# Reading a sulfur carrier's surface, one nanobody mutation at a time

A glycine at the very tip of the chain is the signature of this site. It ends the Gly-Gly tail that carries sulfur in this protein family. Our target is the molybdopterin synthase sulfur carrier subunit from an Acidiferrobacteraceae bacterium, and our binder is a nanobody.

Target sequence: MDLKIKLVGRLKEYWNDGSSVEVTEGATVLDVLKQLNIPDEEAGMVAINDESVPRKERGIVKVVPGDSMTILPMVHGG

Starting nanobody: QVQLQESGGGLVQAGGSLRLSCAASGSISDDDAMGWYRQAPGKQREFVAISLEGKLFYAGSVKGRFTISRDNAKNTVYLQMNSLEPEDTAVYYCNVIQGYGAYWGQGTQVTVSA

Predicted structure:
Amino acid sequence: MDLKIKLVGRLKEYWNDGSSVEVTEGATVLDVLKQLNIPDEEAGMVAINDESVPRKERGIVKVVPGDSMTILPMVHGG
Amino acid sequence: QVQLQESGGGLVQAGGSLRLSCAASGSISDDDAMGWYRQAPGKQREFVAISLEGKLFYAGSVKGRFTISRDNAKNTVYLQMNSLEPEDTAVYYCNVIQGYGAYWGQGTQVTVSA
Repeated sequence: MDLKIKLVGRLKEYWNDGSSVEVTEGATVLDVLKQLNIPDEEAGMVAINDESVPRKERGIVKVVPGDSMTILPMVHGG
Repeated sequence: QVQLQESGGGLVQAGGSLRLSCAASGSISDDDAMGWYRQAPGKQREFVAISLEGKLFYAGSVKGRFTISRDNAKNTVYLQMNSLEPEDTAVYYCNVIQGYGAYWGQGTQVTVSA
């Protein structure tokens, strides 16, 4: 299945904006991060469509056909 | 470089509403992520809502109750918080992600009493 991916900030070094990636049906958010070689700790916020996925649920929440995934970098207080 | 100033926090009863504002100095484009995080006592800072390229994203715990909006002419982002619950008590931080940088405001306290 194809999943639309949007990477923000420094994460754009892993993938182009608006690109699709082919993933296995039933893949979790964590599986997608692993496939893109994005360490879980470097993804500060991950959203499916317009709703963020809590870090503790990344290994449980699955993507489905037609989903878009948006990933923000881990941001440190400043 | 971006400087951020939050306002609008306070004490409110459960079920009440507050509106937070964050004014940004410097150059902000629609491609920059601009939004809100919060930190409750003893917890890590967590995502609340963000505006990016005309799209709006929410934490599941606030979706339907909180609304983020953005006024590009004023370089300002707002968070309308309705149906507030005691668990929403936190310091709310404005955040901008621009290029490789992340910029934070000083935070504004929101306290929701039962």

Every structure and outcome here is a computer's prediction, and none is a laboratory measurement. Residues are numbered sequentially along each chain, without antibody-specific numbering.

At the start, the binder's CDR2 loop lies across target strands bearing Lys6, Met45, Ala47, Thr70 and Leu72, and reaches the target's Asp50 loop. CDR3 meets the target's Pro73 and the helix around Glu13, while framework aromatics cover Val75 in the target's tail. Each round mutates the current lead, the best design so far, which is initially the starting nanobody.

## Round 1: F57W

Problem: Is predicted binding impaired by F57W?

Solution: No, it's preserved, and the lead stays. In CDR2, Phe57 rests against the target's Ala47, Asn49, Asp50 and Thr70. The larger tryptophan reaches target Met45 and Glu51 and hydrogen-bonds to the backbone of Asn49. However, binder Tyr58 loses its backbone-to-backbone hydrogen bonds, and binder Lys63 loses its salt bridge to target Asp50. Gains and losses may cancel.

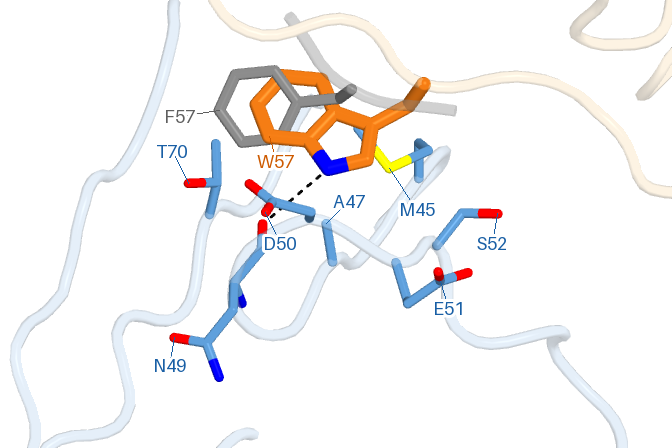
F57W near target Met45, Ala47, Asn49, Asp50 and Thr70, with the old side chain gray, the new one orange and target residues blue. The close-ups each come from a single predicted structure, whose polar contacts are dashed; some don't hold up in repeat predictions, and the text doesn't count them.

## Round 2: Y100F

Problem: True or false: the Y100F variant is predicted to outperform the current lead.

Solution: False, the two would tie, so Tyr100 stays. Removing this CDR3 residue's hydroxyl costs a hydrogen bond to target Glu13, but the ring still meets Gly9, Arg10 and Glu13. That bond seems to add little, perhaps because water can replace it.

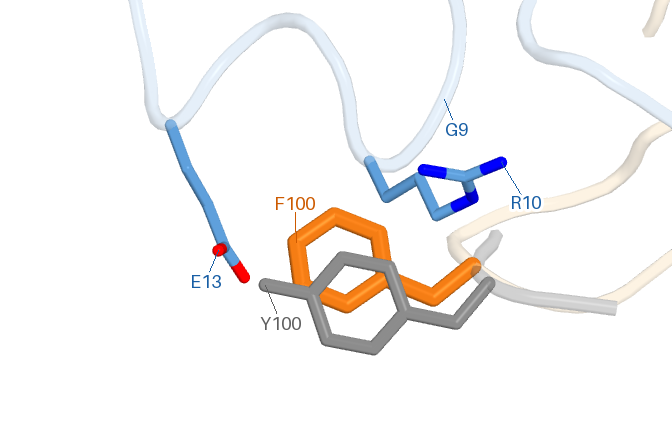
Y100F beside target Gly9, Arg10 and Glu13.

## Round 3: I97M

Problem: Say whether I97M raises predicted binding.

Solution: It does, and this becomes the current lead. In CDR3, Ile97 touches target Leu72, Pro73 and Val75. Methionine keeps Pro73 and trades the others for Val8, a reach that may suit its longer, unbranched chain. The surroundings adjust too: binder Phe47 moves from target Ser52 to Leu72, and binder Phe57 from target Asn49 to Met45. These more hydrophobic pairings may outweigh the loss of binder Tyr58's backbone bond to target Asp50.

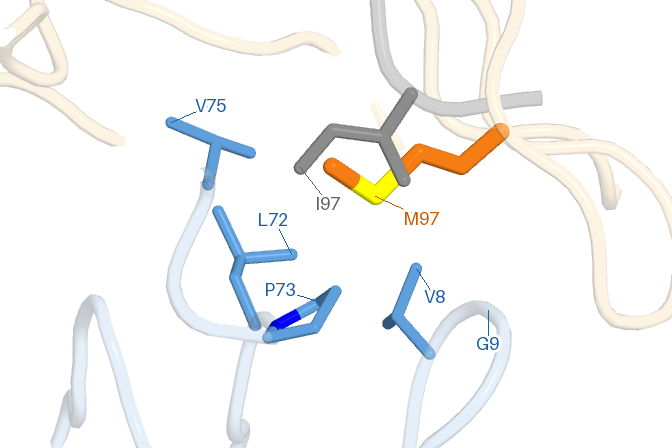
I97M among target Val8, Gly9, Leu72, Pro73 and Val75.

## Round 4: L52F/F57Y/Y100D

Problem: Does L52F/F57Y/Y100D weaken or strengthen predicted binding?

Solution: It weakens it, and the mutations are dropped. In CDR2, Phe52 extends leucine's contact with target Lys6 to Val8, Thr70 and Leu72, while Tyr57 lets go of target Thr70. Asp100 only grazes target Gly9, abandoning Arg10, Lys12 and Glu13. The pose shifts, and binder Met97 loses target Val8. Crowding or an acid near Glu13 could be responsible, but this round cannot separate them.

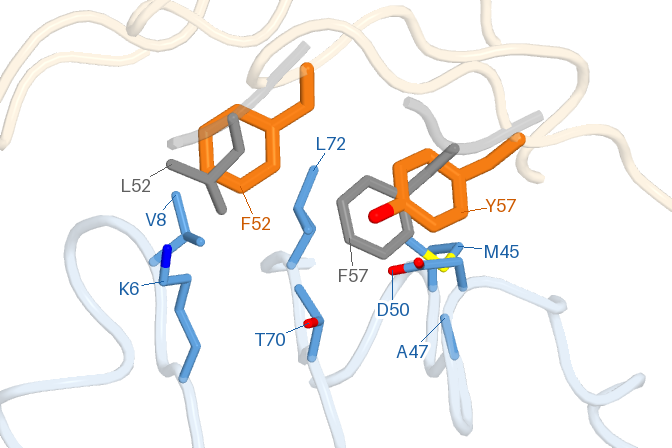
L52F and F57Y with target Lys6, Val8, Met45, Ala47, Asp50, Thr70 and Leu72.

## Round 5: K55H

Problem: Is predicted binding better after K55H, or not?

Solution: Better, yes, and His55 joins the current lead. Despite their opposite charges, CDR2's Lys55 hardly meets target Asp50. Histidine settles against that aspartate and hydrogen-bonds to it. A compact ring probably holds its donor in place more readily than a long, mobile lysine.

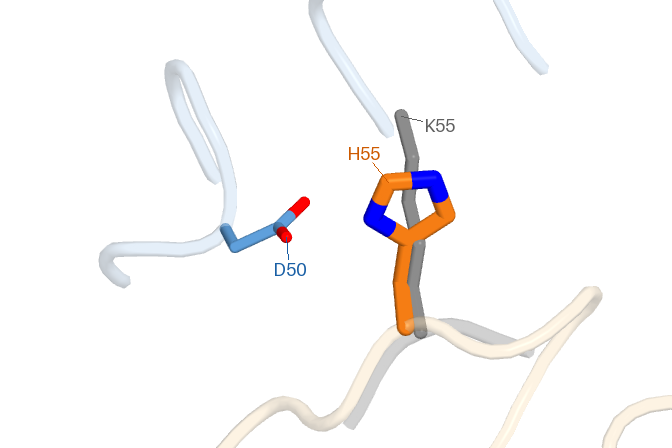
K55H beside target Asp50.

## Round 6: F57L

Problem: Does F57L impair binding in the prediction?

Solution: No, it's preserved, and the lead keeps Phe57. Leucine touches the same target residues as the ring: Met45, Ala47, Asp50 and Thr70. This patch appears to accept nonpolar cover whether or not it is aromatic.

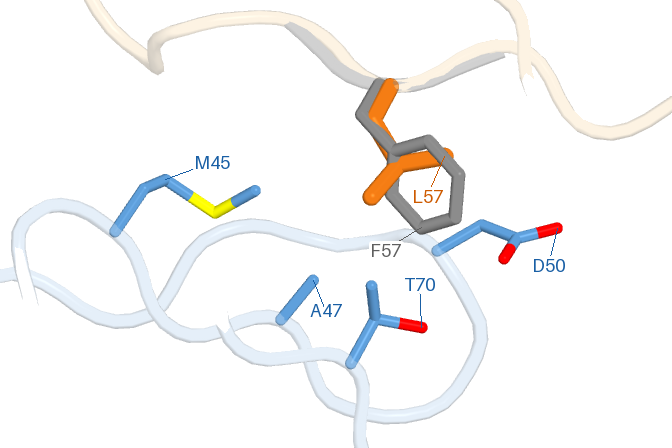
F57L against target Met45, Ala47, Asp50 and Thr70.

## Round 7: Y58S

Problem: True or false: Y58S is expected to bind better than the current lead.

Solution: False, it would underperform, so Tyr58 stays. Both versions of this CDR2 residue make a backbone hydrogen bond to target Ser52, so the contacts don't explain the decline. The ring may help support the nanobody's own structure.

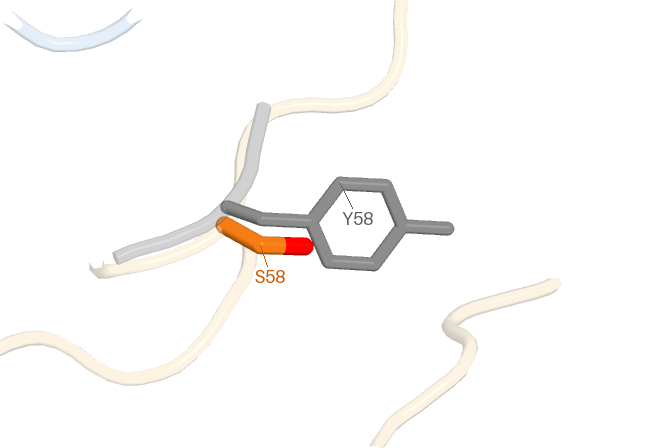
Y58S, with no target residue close enough to be drawn.

## Round 8: L52Y

Problem: Say whether L52Y raises modelled binding.

Solution: It doesn't; it lowers it, and Leu52 stays. Leucine lies against target Lys6, and tyrosine adds Val8 and Thr70. Touching more of the target need not mean fitting it better. The ring may be too bulky here, which would also be consistent with Phe52 in round 4.

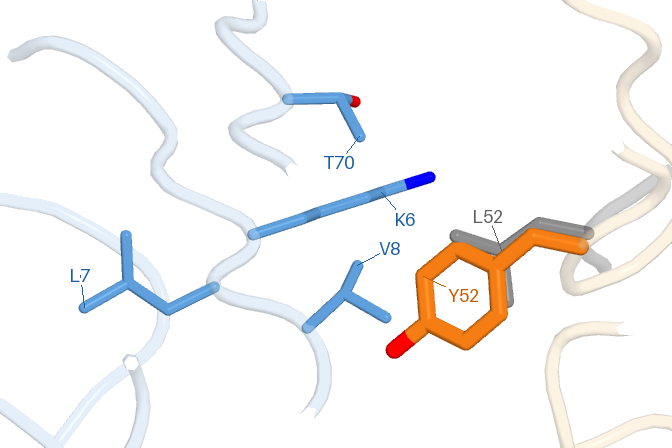
L52Y near target Lys6, Leu7, Val8 and Thr70.

## Round 9: L56T/F57M/Y100I

Problem: Is L56T/F57M/Y100I predicted to weaken or strengthen binding?

Solution: To strengthen it, and all three enter the current lead. In CDR2, Thr56 only brushes target Asp50, as leucine did, and Met57 covers the same patch as phenylalanine. Ile100 keeps target Glu13 but gives up Lys12 and a backbone hydrogen bond to Arg10. Meanwhile, binder Met97 gains target Gly9. The smaller side chains may let the loops settle, though no single mutation can take the credit.

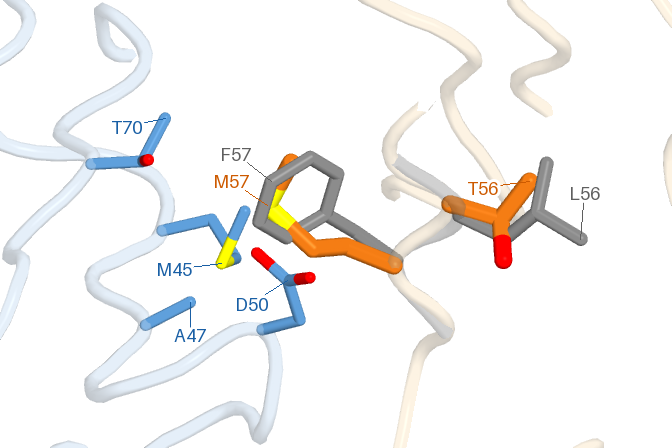
L56T and F57M with target Met45, Ala47, Asp50 and Thr70.

## Round 10: E53V

Problem: Is modelled binding better after E53V, or not?

Solution: It's worse, so Glu53 stays. This CDR2 glutamate forms a salt bridge with target Lys6. Valine, short and uncharged, makes no lasting contact with the target, and the missing charge pair is the likely cause.

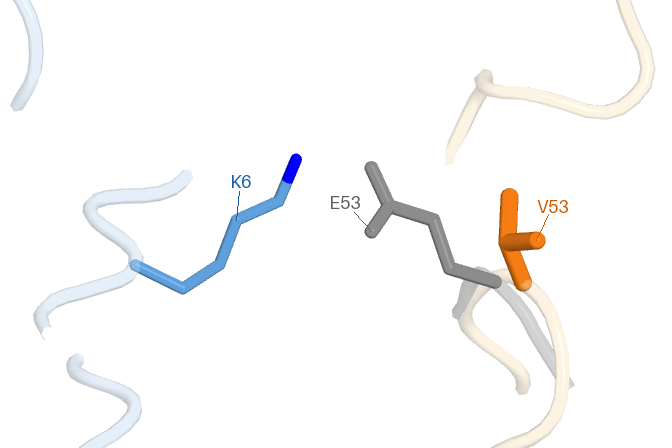
E53V near target Lys6.

## Round 11: G99A

Problem: Is predicted binding impaired by G99A?

Solution: Yes, impaired, and Gly99 stays. This CDR3 glycine skims target Gly9 and Lys12, and alanine adds only a faint touch of Arg10. Its neighbors lose more: binder Met97 parts from target Gly9, and binder Ile100 from target Glu13. Even a methyl group may disturb the loop's shape or close approach.

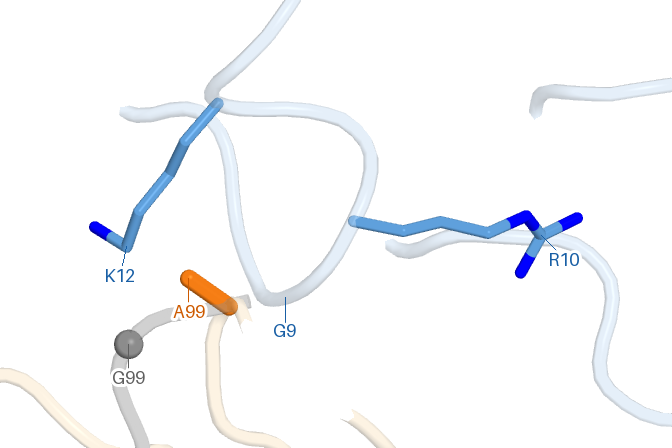
G99A beside target Gly9, Arg10 and Lys12.

## Round 12: I50G/H55Y/Y58F

Problem: True or false: the I50G/H55Y/Y58F variant would beat the current lead in predicted binding.

Solution: False, it would fall far short, and it is set aside. In the lead's CDR2, Ile50 touches target Leu72, His55 bonds to target Asp50, and Tyr58 makes its backbone bond to target Ser52. The variant has no reliably predicted placement, so its contacts cannot be read. Stripping a hydrophobic side chain and replacing the histidine are both plausible causes.

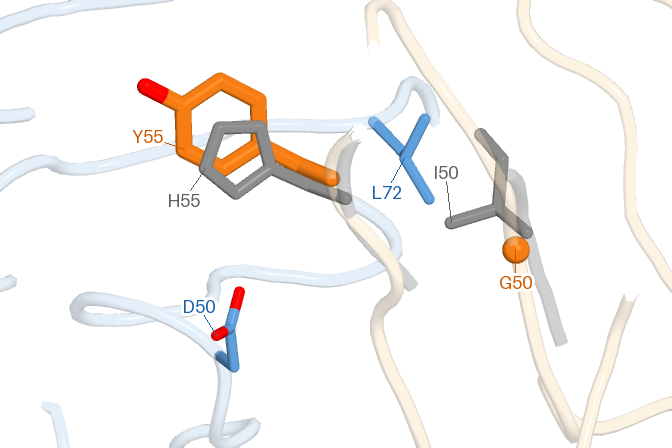
I50G and H55Y with target Asp50 and Leu72.

## Round 13: H55I

Problem: Say whether H55I raises computed binding.

Solution: It doesn't; it lowers it sharply, so His55 stays. Isoleucine still touches target Asp50 but cannot hydrogen-bond to it, and binder Met57 loses target Ala47. A greasy group beside an unsatisfied carboxylate is probably a poor match. Together with round 5, this suggests the well-placed bond is what counts.

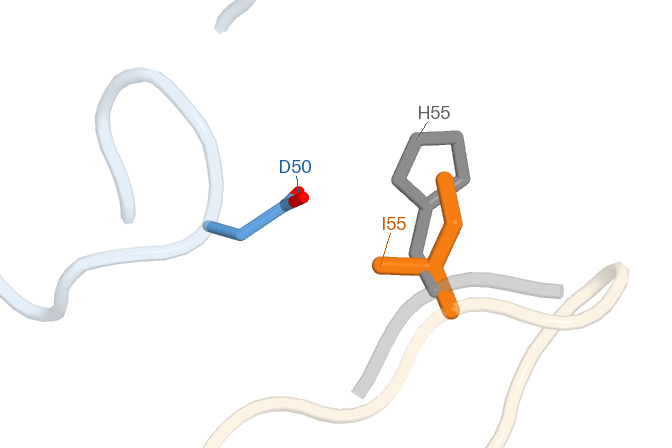
H55I beside target Asp50.

## Round 14: M97I

Problem: Does M97I weaken or strengthen predicted binding?

Solution: It weakens it, and Met97 stays. The restored isoleucine keeps target Val8 and Pro73 but misses Gly9, while binder Ile100 slides from target Glu13 to Gly9. As in round 3, methionine seems the better shape, though contact with Val8 alone cannot be the reason.

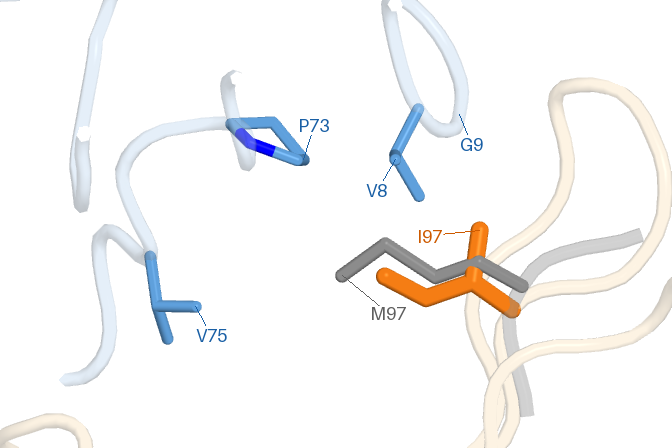
M97I among target Val8, Gly9, Pro73 and Val75.

## Round 15: A33S

Problem: Is predicted binding better after A33S, or not?

Solution: Not better; it's about the same, and Ala33 stays. This CDR1 residue only grazes target Val8, whether alanine or serine. The added hydroxyl finds no partner on the target and apparently costs little.

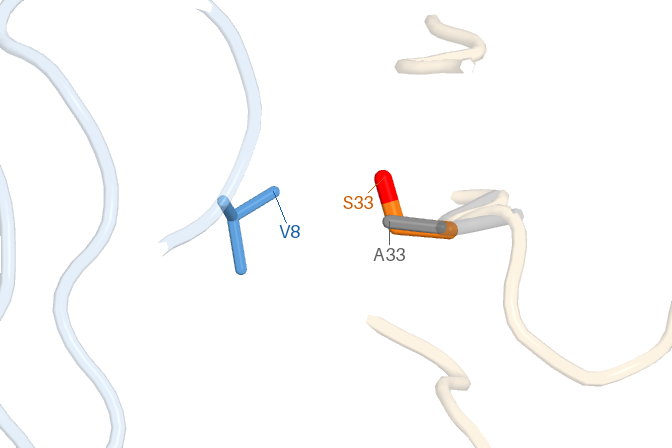
A33S near target Val8.

## Round 16: L52R

Problem: Is modelled binding impaired by L52R?

Solution: Yes, impaired, so Leu52 stays. Arginine still lies against target Lys6 but brings a positive charge close to it, and binder Glu53 loses its salt bridge to that lysine. Repulsion and the broken pair probably both contribute.

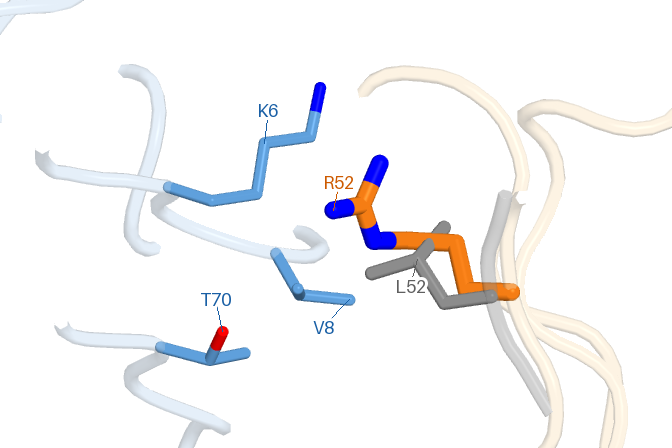
L52R near target Lys6, Val8 and Thr70.

## Round 17: I50F/A59P/G99T

Problem: True or false: I50F/A59P/G99T is predicted to outperform the current lead.

Solution: False, it would do far worse, and the lead is unchanged. Phe50 keeps isoleucine's contact with target Leu72 and adds Val8. In CDR2, Pro59 skims target Ser52 as alanine did. Thr99 brushes target Arg10 and Glu13 as well as Gly9 and Lys12. Binder Met97 and Ile100 lose the same contacts as with G99A, which makes Thr99 a suspect, although the other mutations may add to the damage.

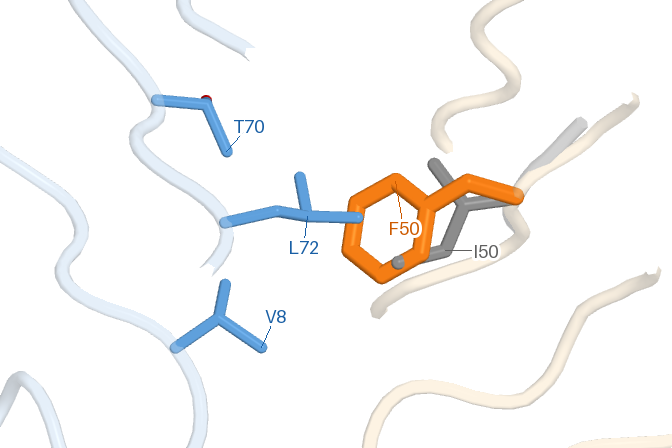
I50F with target Val8, Thr70 and Leu72.

## Round 18: T56E

Problem: Say whether T56E raises predicted binding.

Solution: It doesn't; the prediction is flat, and Thr56 stays. Both side chains have only marginal contact with target Asp50. The glutamate is probably too far from it for their like charges to matter.

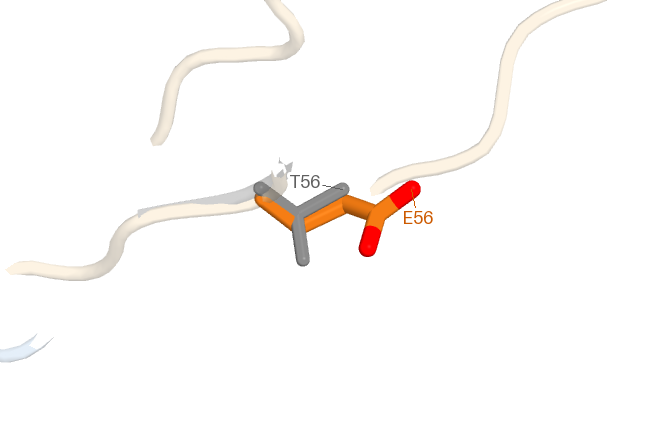
T56E, with no target residue near enough to be drawn.

## Round 19: I100Q

Problem: Does I100Q weaken or strengthen computed binding?

Solution: Neither; it's steady, and Ile100 stays. Glutamine gives up isoleucine's contact with target Glu13 and makes a backbone-to-backbone hydrogen bond with target Arg10. The trade appears even, suggesting that this position accepts varied neutral side chains.

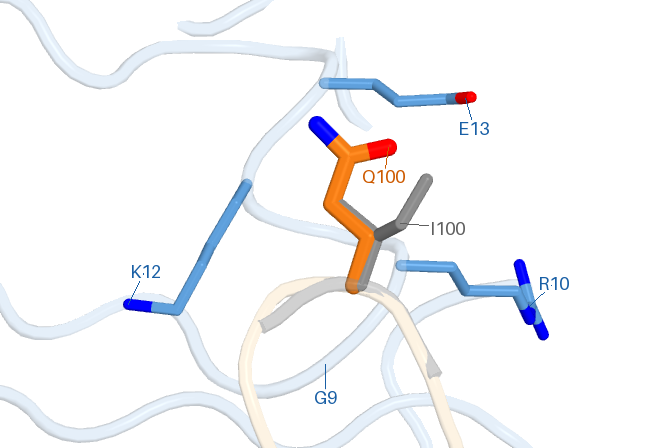
I100Q with target Gly9, Arg10, Lys12 and Glu13.

## What this target wants

The best design comes from round 9 and carries K55H/L56T/F57M/I97M/Y100I. Its interface is confidently modelled, and its predicted binding is far better than the starting nanobody's.

Final nanobody: QVQLQESGGGLVQAGGSLRLSCAASGSISDDDAMGWYRQAPGKQREFVAISLEGHTMYAGSVKGRFTISRDNAKNTVYLQMNSLEPEDTAVYYCNVMQGIGAYWGQGTQVTVSA

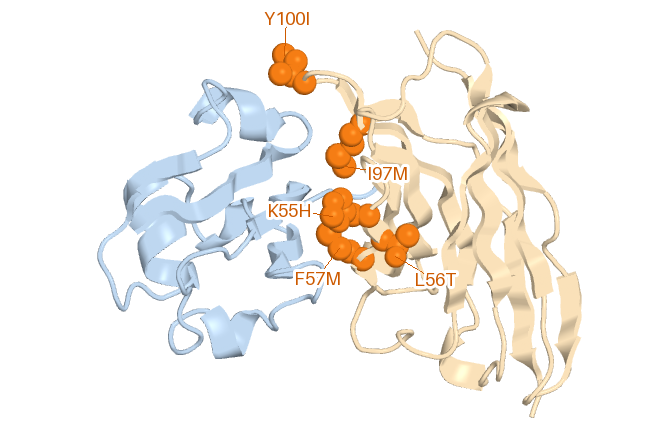
The final complex, with the target pale blue, the binder pale orange and side chains that differ from the start as orange spheres.

The predictions favor specific polar partners in CDR2: binder His55 hydrogen-bonding to target Asp50, and binder Glu53 pairing with target Lys6. Beside that salt bridge, binder position 52 does best with a modest, uncharged leucine.

They also favor flexible hydrophobic cover, especially binder Met97 over target Val8, Gly9 and Pro73. Binder position 57 accepts several nonpolar side chains over target Met45, Ala47 and Thr70. Binder Phe47 and Ile50 cover target Leu72, and binder Tyr37 and Trp104 cover target Val75, though none of these is tested alone. Binder Gly99 and Tyr58 are worth keeping despite their limited side-chain contact, while positions 33, 56 and 100 offer some freedom.

In these models, the things to avoid in the binder are a large ring or positive charge at 52, loss of the acid at 53, a purely greasy side chain at 55, serine at 58, and added bulk at 99.